Reading a nanobody interface, mutant by mutant

The target is an Spx/MgsR family RNA polymerase-binding regulatory protein from a Gammaproteobacteria bacterium, possibly just one domain of it: MTKIYGIRSCDTCRKALAWLASHHIKYEFIDLRADGIDEGLVRRWQKVAGWETLLNKRSITWRKIPPFDREDLNADKACELILSFPTVMKRPVLDNGKQVILGFNGLSYDKLQLK

The starting binder is a 121-residue nanobody: QVQLVESGGGLVQAGGSLRLSCAASGFTFSTYAMRWYRQAPGKEREWVAAISRGGRYIYYADSVKGRFTISRDNAKNTVYLQMNSLKPEDTAVYYCNVLIMDSSGEIKDYWGQGTQVTVSA

Computed backbone of the complex, before any changes:
Amino acid sequence: MTKIYGIRSCDTCRKALAWLASHHIKYEFIDLRADGIDEGLVRRWQKVAGWETLLNKRSITWRKIPPFDREDLNADKACELILSFPTVMKRPVLDNGKQVILGFNGLSYDKLQLK
Amino acid sequence: QVQLVESGGGLVQAGGSLRLSCAASGFTFSTYAMRWYRQAPGKEREWVAAISRGGRYIYYADSVKGRFTISRDNAKNTVYLQMNSLKPEDTAVYYCNVLIMDSSGEIKDYWGQGTQVTVSA
Repeated sequence: MTKIYGIRSCDTCRKALAWLASHHIKYEFIDLRADGIDEGLVRRWQKVAGWETLLNKRSITWRKIPPFDREDLNADKACELILSFPTVMKRPVLDNGKQVILGFNGLSYDKLQLK
Repeated sequence: QVQLVESGGGLVQAGGSLRLSCAASGFTFSTYAMRWYRQAPGKEREWVAAISRGGRYIYYADSVKGRFTISRDNAKNTVYLQMNSLKPEDTAVYYCNVLIMDSSGEIKDYWGQGTQVTVSA
């Protein structure tokens, strides 16, 4: 079952959902703000994509976090930030158990249709 | 609703000690870092100390390093500030603070009412 984690009002998330619907891919949408993620899930995504890649340092959320929380980052500290402030993570996250895709790009999603 | 209630302030002579407490409710305390700030009369509020959600990462302003200790008890939803070797310049209202992401995805600052610490020469 393909799961997509994000925020329905986010433009990038809406584009990803529209792409999935138009390609007849069945999915479950999970809202990041409704406690849809846990430590085990974030750790798996960090292992696949890397903790640095998972963070969105251009986000409004990132700018609001005090400097002491953002300094001397590592995988553990990044995980704590994401669990406390899920919108600091890149979105959407598509996870079908085999693939983890961050953000939305039609080319990246084309991988979901490998024959 | 989010509430932060500071206690433990008072009048103390220079060189003395006080232990502040901040009781938290209305949110999942164990998922957020907690902070202490202070504000002296006529001055801007300044950051004092912070502690990560699990207590693993602890930070202090240079002016209090070695004298103040921040700690937390996630089972009691409480953050503490042990203040030793107090100086008159530590006189301020001390505030507990948390940043919380609300259901709309906005990060909001929450503050307690503060507790007065007065250090006499």

The site on the target includes the helix residues Thr61, Lys64, Phe68, Asp69, Asp76, Lys77, Glu80, Ser84 and Thr87, and the loop residues Ile7, Arg33, Pro66 and Phe85. The nanobody meets it mainly through its three binding loops, CDR1, CDR2 and CDR3. Numbering runs sequentially along each chain, with no antibody scheme.

Every structure and outcome here is computed, and none is measured. Each mutant is made from the best design so far and compared with it, and all mutations are in the binder.

1. If you tried arginine 53 to tyrosine, what outcome would you anticipate? Essentially no predicted change. In CDR2, Arg53 lies against the target's Glu80 and Leu83. The mutant cannot be placed reliably, so whether a ring replaces those contacts is unclear, and arginine stays.

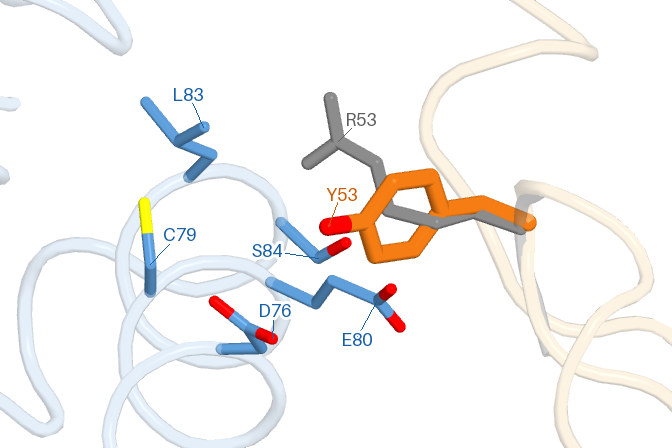
Arginine 53 to tyrosine, overlaid on the earlier pose near Glu80 and Leu83, with the old side chain gray, the new one orange and target residues blue. Dashes in these pictures mark polar contacts in a single prediction; the description keeps to bonds found in a majority of the models.

2. Does the binder do better with alanine 50 to valine, methionine 101 to isoleucine and glutamate 106 to tryptophan? No, it is predicted to do worse. Ala50 in CDR2 touches the target's Phe68. In CDR3, Met101 reaches the target's Arg33, Phe85, Pro86 and Thr87, while Glu106 grazes Lys64. Branching or bulk may crowd these spots, but the pose is uncertain and no single mutation can be blamed.

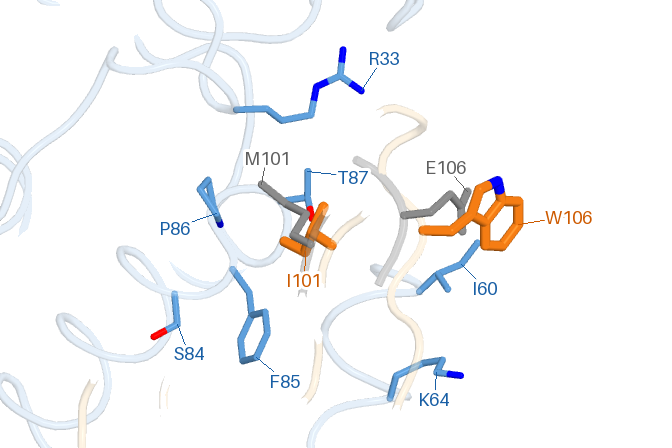
Methionine 101 to isoleucine and glutamate 106 to tryptophan, with the target's Arg33, Lys64 and Phe85.

3. A quick check on tyrosine 59 to tryptophan: gain, loss or wash? A predicted wash. Tyr59 in CDR2 rests against the target's Lys77. The larger ring brings no evident benefit, though its contacts are unknown for lack of a dependable pose.

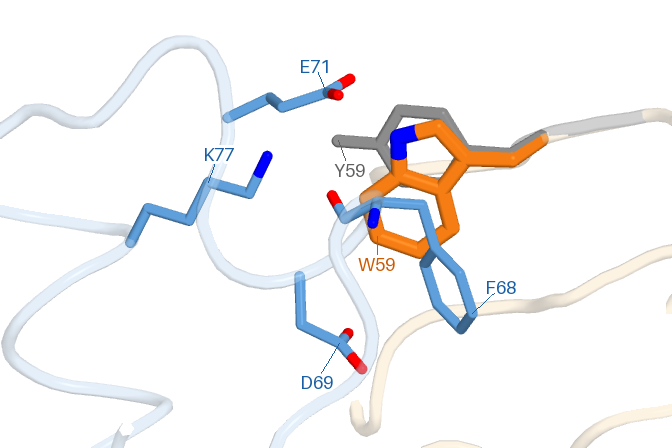
Tyrosine 59 to tryptophan, overlaid on the earlier pose near the target's Phe68 and Lys77.

4. What would you expect from isoleucine 107 to aspartate? A predicted decline. Ile107 in CDR3 nestles among the target's Thr61, Lys64 and Phe85. The mutant's placement is uncertain, but a short, charged side chain probably suits this largely nonpolar contact poorly, even with a lysine nearby.

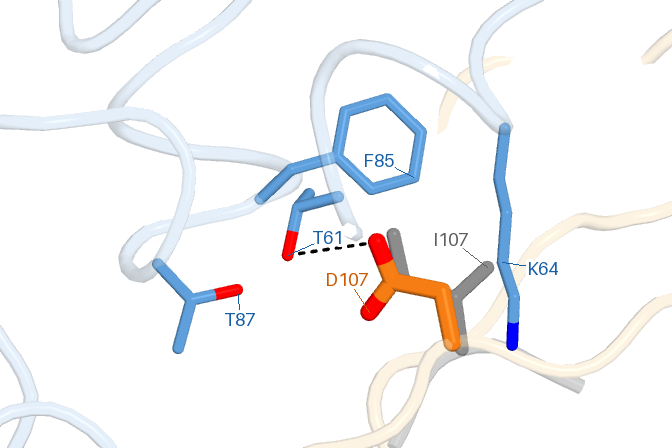
Isoleucine 107 to aspartate, with the target's Thr61, Lys64 and Phe85.

5. Is binding better with arginine 35 to lysine and leucine 99 to lysine? No, it is modelled as worse. Arg35 in CDR1 forms a salt bridge with the target's Asp69 and touches Pro66 and Phe68, while Leu99 in CDR3 covers Pro66 and Phe85. Burying a charge at 99 could be costly, but the two mutations are not separated and no trustworthy pose emerges.

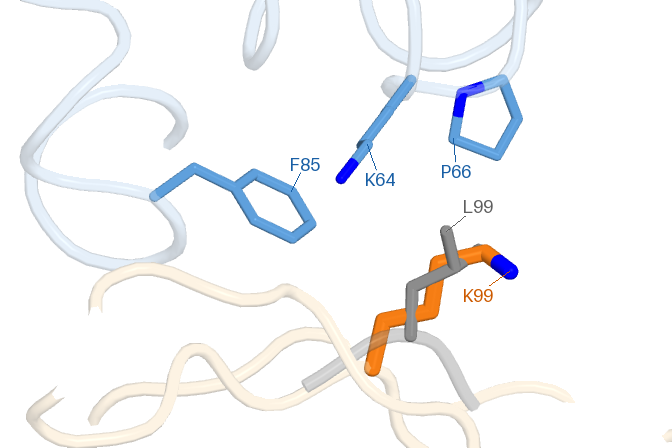
Leucine 99 to lysine, with the target's Lys64, Pro66 and Phe85.

6. Is tyrosine 59 to methionine a gain, a loss or a wash? A predicted gain. Position 59 trades the target's Lys77 for Phe68, while the binder's framework Trp47 loses its contact with that ring. A flexible, nonpolar chain may settle against Phe68 more easily than tyrosine or tryptophan can. This mutant becomes the best design so far.

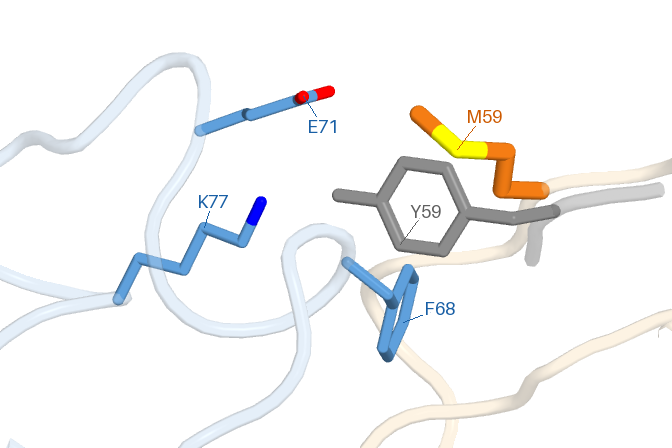
Tyrosine 59 to methionine, with the target's Phe68, Glu71 and Lys77.

7. If you tried arginine 35 to histidine, what would happen? Predicted binding declines. His35 keeps contact with the target's Pro66 and adds Phe68, but the salt bridge to Asp69 disappears. In this setting, the added contact apparently does not pay for leaving that acid without its partner.

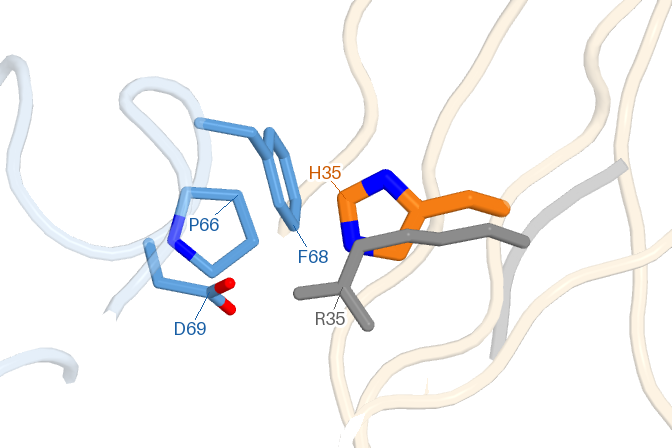
Arginine 35 to histidine, with the target's Pro66, Phe68 and Asp69.

8. Do arginine 56 to tyrosine and serine 103 to glutamate help? No, the prediction is worse. Arg56 in CDR2 forms a salt bridge with the target's Asp76, whereas Tyr56 finds no steady partner. Position 103 in CDR3 only skims the target's Arg33 either way, and the binder's Met101 loses Thr87. The missing charge pair is a plausible cause, though it is not tested alone.

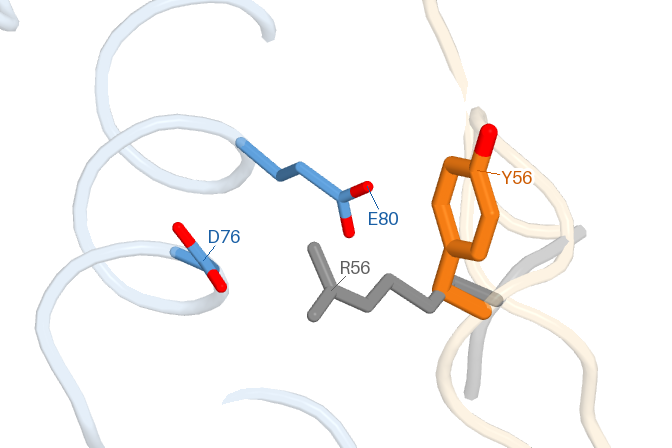
Arginine 56 to tyrosine, with the target's Asp76 and Glu80.

9. Take serine 52 to lysine with tyrosine 57 to phenylalanine, both in CDR2: gain, loss or wash? A computed loss. Lys52 leans on the target's Glu80, which serine only brushed, but forms no salt bridge. Phe57 lacks the hydroxyl for Tyr57's hydrogen bond to the target's Asn74, and shifts from Lys77 and Glu80 to Asp76 and Glu80. The binder's Arg56 also loses its bridge to Asp76, so the pair seems to disrupt a polar network.

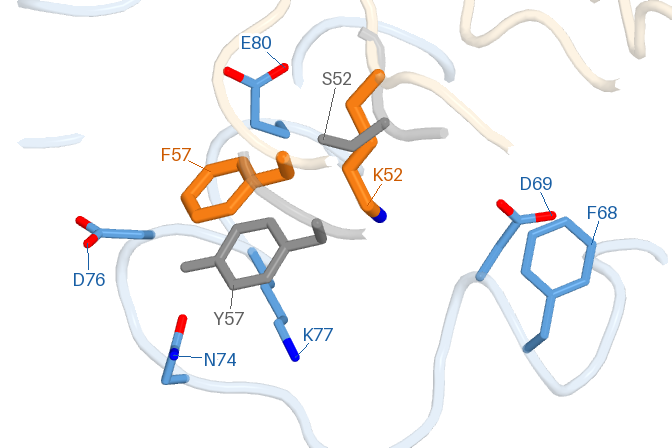
Serine 52 to lysine and tyrosine 57 to phenylalanine, with the target's Asn74, Asp76, Lys77 and Glu80.

10. What outcome would you anticipate for isoleucine 107 to leucine? Essentially no change in predicted binding. Leucine meets the same target residues, Thr61, Lys64 and Phe85, suggesting that nonpolar character matters more here than exact branching. Elsewhere, the binder's Arg56 comes near the like-charged Arg43 of the target. Isoleucine is retained.

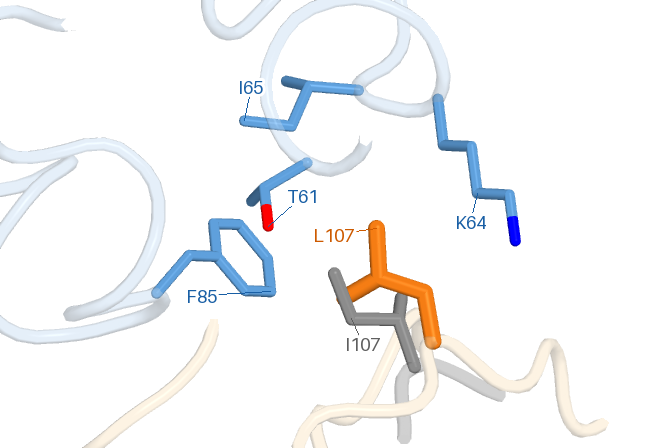
Isoleucine 107 to leucine, with the target's Thr61, Lys64 and Phe85.

11. Does the binder hold on better with tyrosine 32 to phenylalanine? No, it is predicted to be about the same. Either ring at this CDR1 position lies against the target's Ser84 and Phe85, so the hydroxyl looks dispensable. The binder's Arg56 again approaches the target's Arg43, and the mutant is set aside.

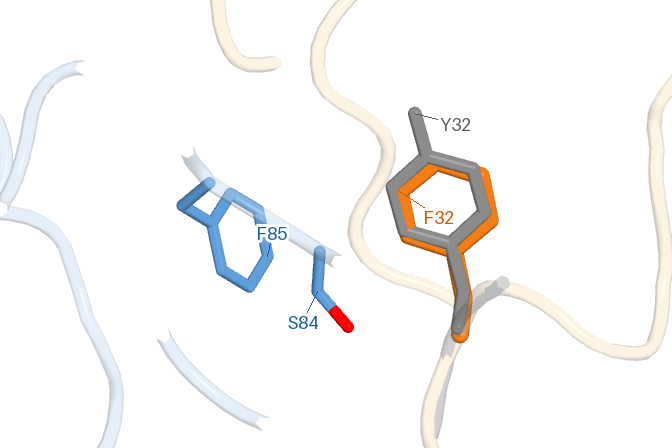
Tyrosine 32 to phenylalanine, with the target's Ser84 and Phe85.

12. How about methionine 59 to isoleucine: gain, loss or wash? A predicted loss. Both side chains touch the target's Phe68, so the contacts do not explain the difference. Methionine's longer, unbranched chain may simply fit better.

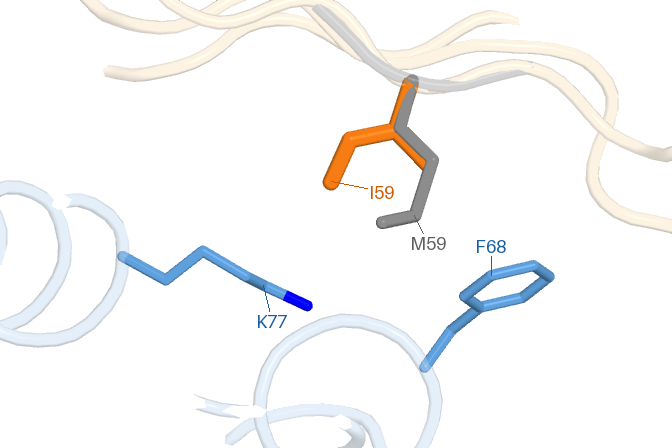
Methionine 59 to isoleucine, with the old binder overlaid on the new pose near the target's Phe68 and Lys77.

13. If you combined glycine 105 to leucine with isoleucine 107 to leucine, what would you expect? A predicted improvement. Gly105 in CDR3 hardly reaches the target's Arg33, but Leu105 fits against Ile7, Arg33 and Thr87. Leu107 keeps the old contacts, while the binder's Leu99 gains Ile65 and its Met101 gives up Pro86 and Thr87. Since Leu107 alone was neutral, the new nonpolar surface at 105 probably supplies the gain. Both mutations carry forward.

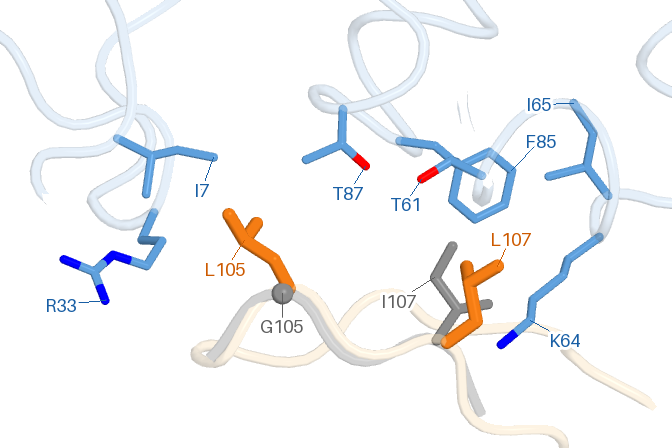
Glycine 105 to leucine and isoleucine 107 to leucine, with the target's Ile7, Arg33, Thr61, Phe85 and Thr87.

14. Is binding better with alanine 33 to asparagine, tyrosine 57 to tryptophan and leucine 99 to glutamate? No, it is predicted to be far worse. Ala33 in CDR1 touches the target's Phe68, Tyr57 hydrogen bonds to Asn74, and Leu99 sits against Ile65, Pro66 and Phe85. A charge in that greasy patch is one suspect, but with several mutations and no reliable pose, the cause stays open.

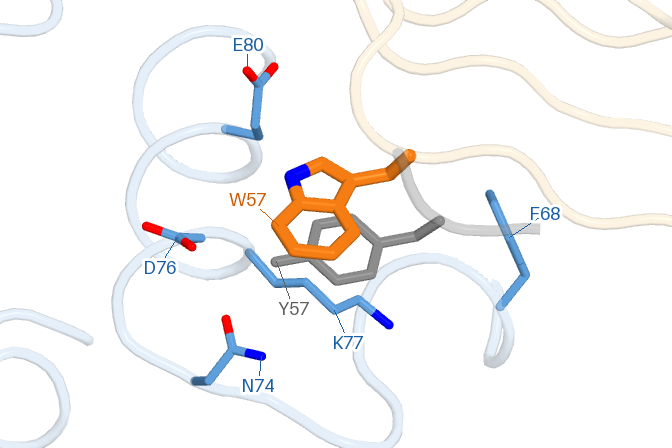
Tyrosine 57 to tryptophan, with the target's Asn74, Asp76, Lys77 and Glu80.

15. Consider isoleucine 58 to leucine with methionine 101 to phenylalanine: gain, loss or wash? A large predicted loss. Ile58 in CDR2 only grazes the target's Phe68, while Met101 rests on Phe85. A rigid ring may not fit where methionine bends, though the pose is doubtful and Leu58 could contribute too.

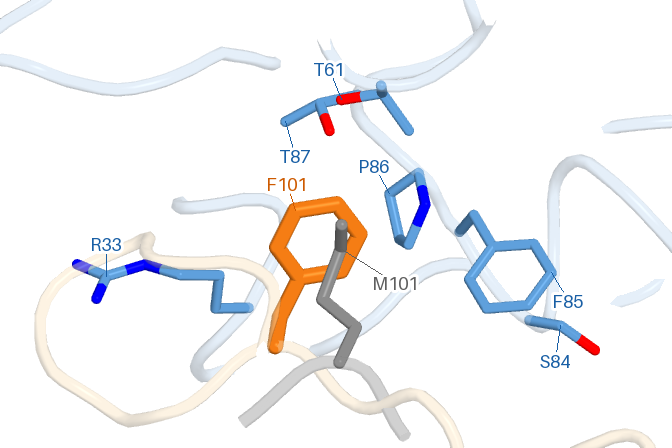
Methionine 101 to phenylalanine, with the target's Arg33, Phe85, Pro86 and Thr87.

16. What would you anticipate from leucine 105 to glutamine? A steep predicted decline. Glutamine still reaches the target's Ile7, Arg33 and Thr87, although the binder's Leu99 loses Ile65. Occupying the spot is apparently not enough: a polar amide gives up favorable contact with water where leucine benefits from being buried.

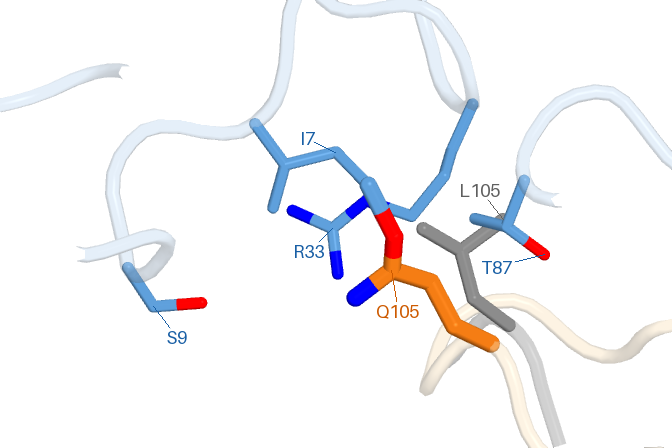
Leucine 105 to glutamine, with the target's Ile7, Arg33 and Thr87.

17. Does the binder improve with tyrosine 32 to phenylalanine, alanine 33 to proline and glycine 54 to serine? Yes, it is predicted to bind better. Phe32 keeps the target's Ser84 and Phe85, and position 33 moves from Phe68 to Phe85. In CDR2, Ser54 hydrogen bonds to the target's Glu80 through both backbone and side chain, where glycine made little contact.

Elsewhere, the binder's Leu105 gains Leu32, while its Ser52 loses Phe68, Tyr57 loses the bond to Asn74 and Leu99 loses Ile65. The new hydrogen bonds and a loop stiffened by proline may both help, but neither is isolated. All three mutations carry forward.

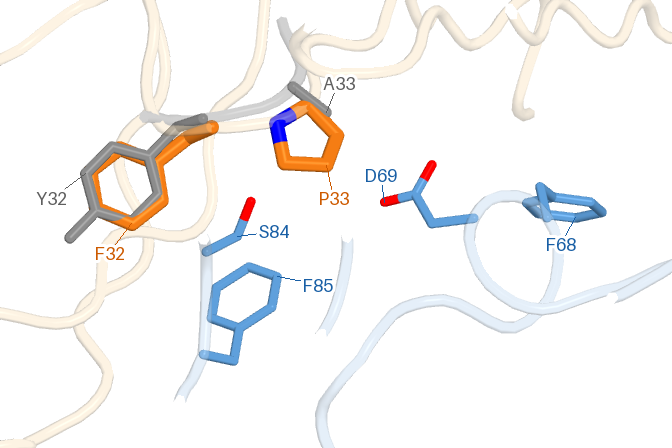
Tyrosine 32 to phenylalanine and alanine 33 to proline, with the target's Phe68, Asp69, Ser84 and Phe85.

18. And phenylalanine 32 to lysine with tyrosine 57 to lysine: gain, loss or wash? A heavy predicted loss. Phe32 covers the target's Ser84 and Phe85, and Tyr57 now hydrogen bonds to Asp76 while lying along Lys77 and Glu80. The mutant has no dependable pose. Nearby acids might seem to invite lysine, but the charges evidently do not make up for losing both rings.

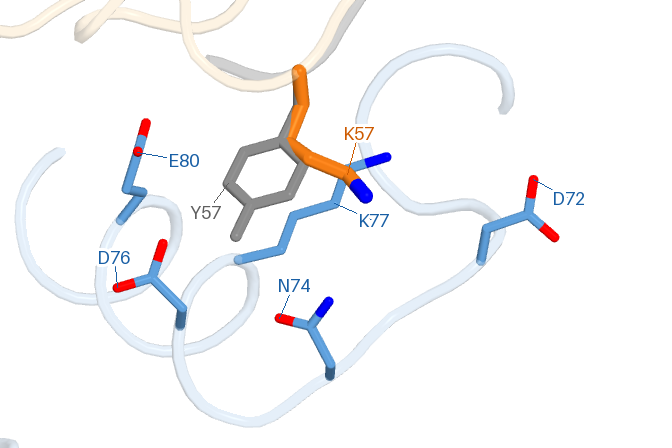
Tyrosine 57 to lysine, overlaid on the earlier pose near the target's Asp76, Lys77 and Glu80.

19. If you tried arginine 35 to histidine on this background, what would you anticipate? A predicted improvement, and the mutation is kept. His35 gives up the target's Pro66 and the salt bridge, but touches Phe68 and hydrogen bonds to Asp69, a bond it lacked in mutant 7. The binder's Pro33 also gains Asp69, and its framework Tyr37 reaches Phe68. The intervening mutations, perhaps the nearby proline, seem to let the shorter side chain satisfy the acid.

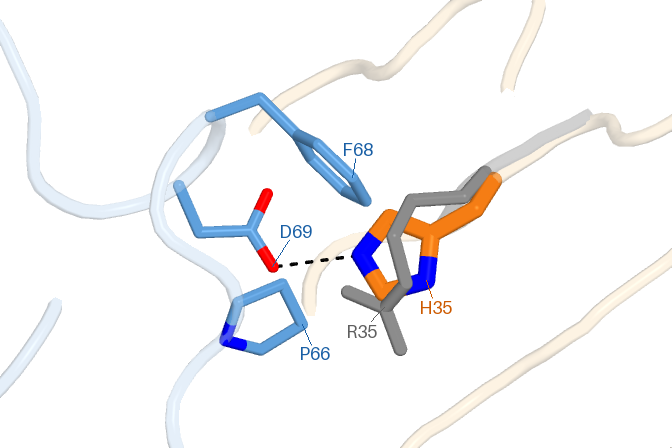
Arginine 35 to histidine, with the target's Pro66, Phe68 and Asp69.

Mutant 19 is the best design overall, predicted to bind far better than the start and with a confidently modelled interface. It carries Phe32, Pro33, His35, Ser54, Met59, Leu105 and Leu107: QVQLVESGGGLVQAGGSLRLSCAASGFTFSTFPMHWYRQAPGKEREWVAAISRSGRYIMYADSVKGRFTISRDNAKNTVYLQMNSLKPEDTAVYYCNVLIMDSSLELKDYWGQGTQVTVSA

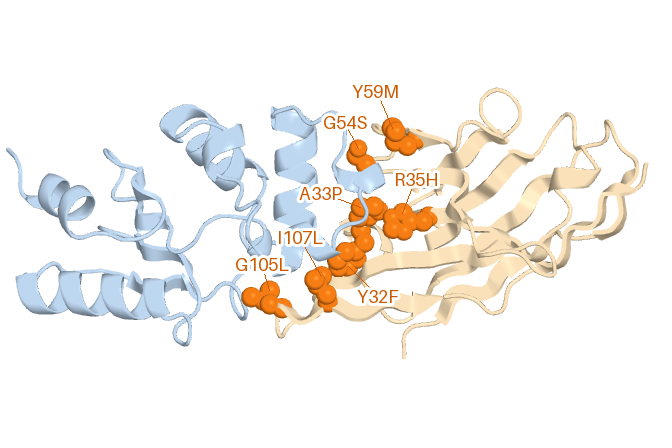
The final complex, with the target pale blue, the binder pale orange and side chains that differ from the start as orange spheres.

What does this target want from a binder? The predictions favor nonpolar cover around its Phe85, supplied by the binder's aromatic ring at 32, Pro33, Leu99, Met101 and leucine or isoleucine at 107. They also favor leucine at 105, against the target's Ile7, Leu32, Arg33 and Thr87.

The target's Phe68 is met by the binder's His35, Tyr37, Trp47 and Ala50. Methionine is the favored residue tried at 59, although it no longer shows that contact in the final model. Position 35 appears to need a polar partnership with the target's Asp69, with histidine preferred only once it can hydrogen bond.

For the target's acidic Asp76 and Glu80, the predictions favor hydrogen bond donors and a complementary charge: the binder's Ser52, Ser54, Arg56 and Tyr57. They argue against aspartate at 107, glutamine at 105 and isoleucine at 59. Less certainly, because those mutations came in groups, they also discourage charges at 32 or 99 and replacing Arg56, Tyr57 or Met101.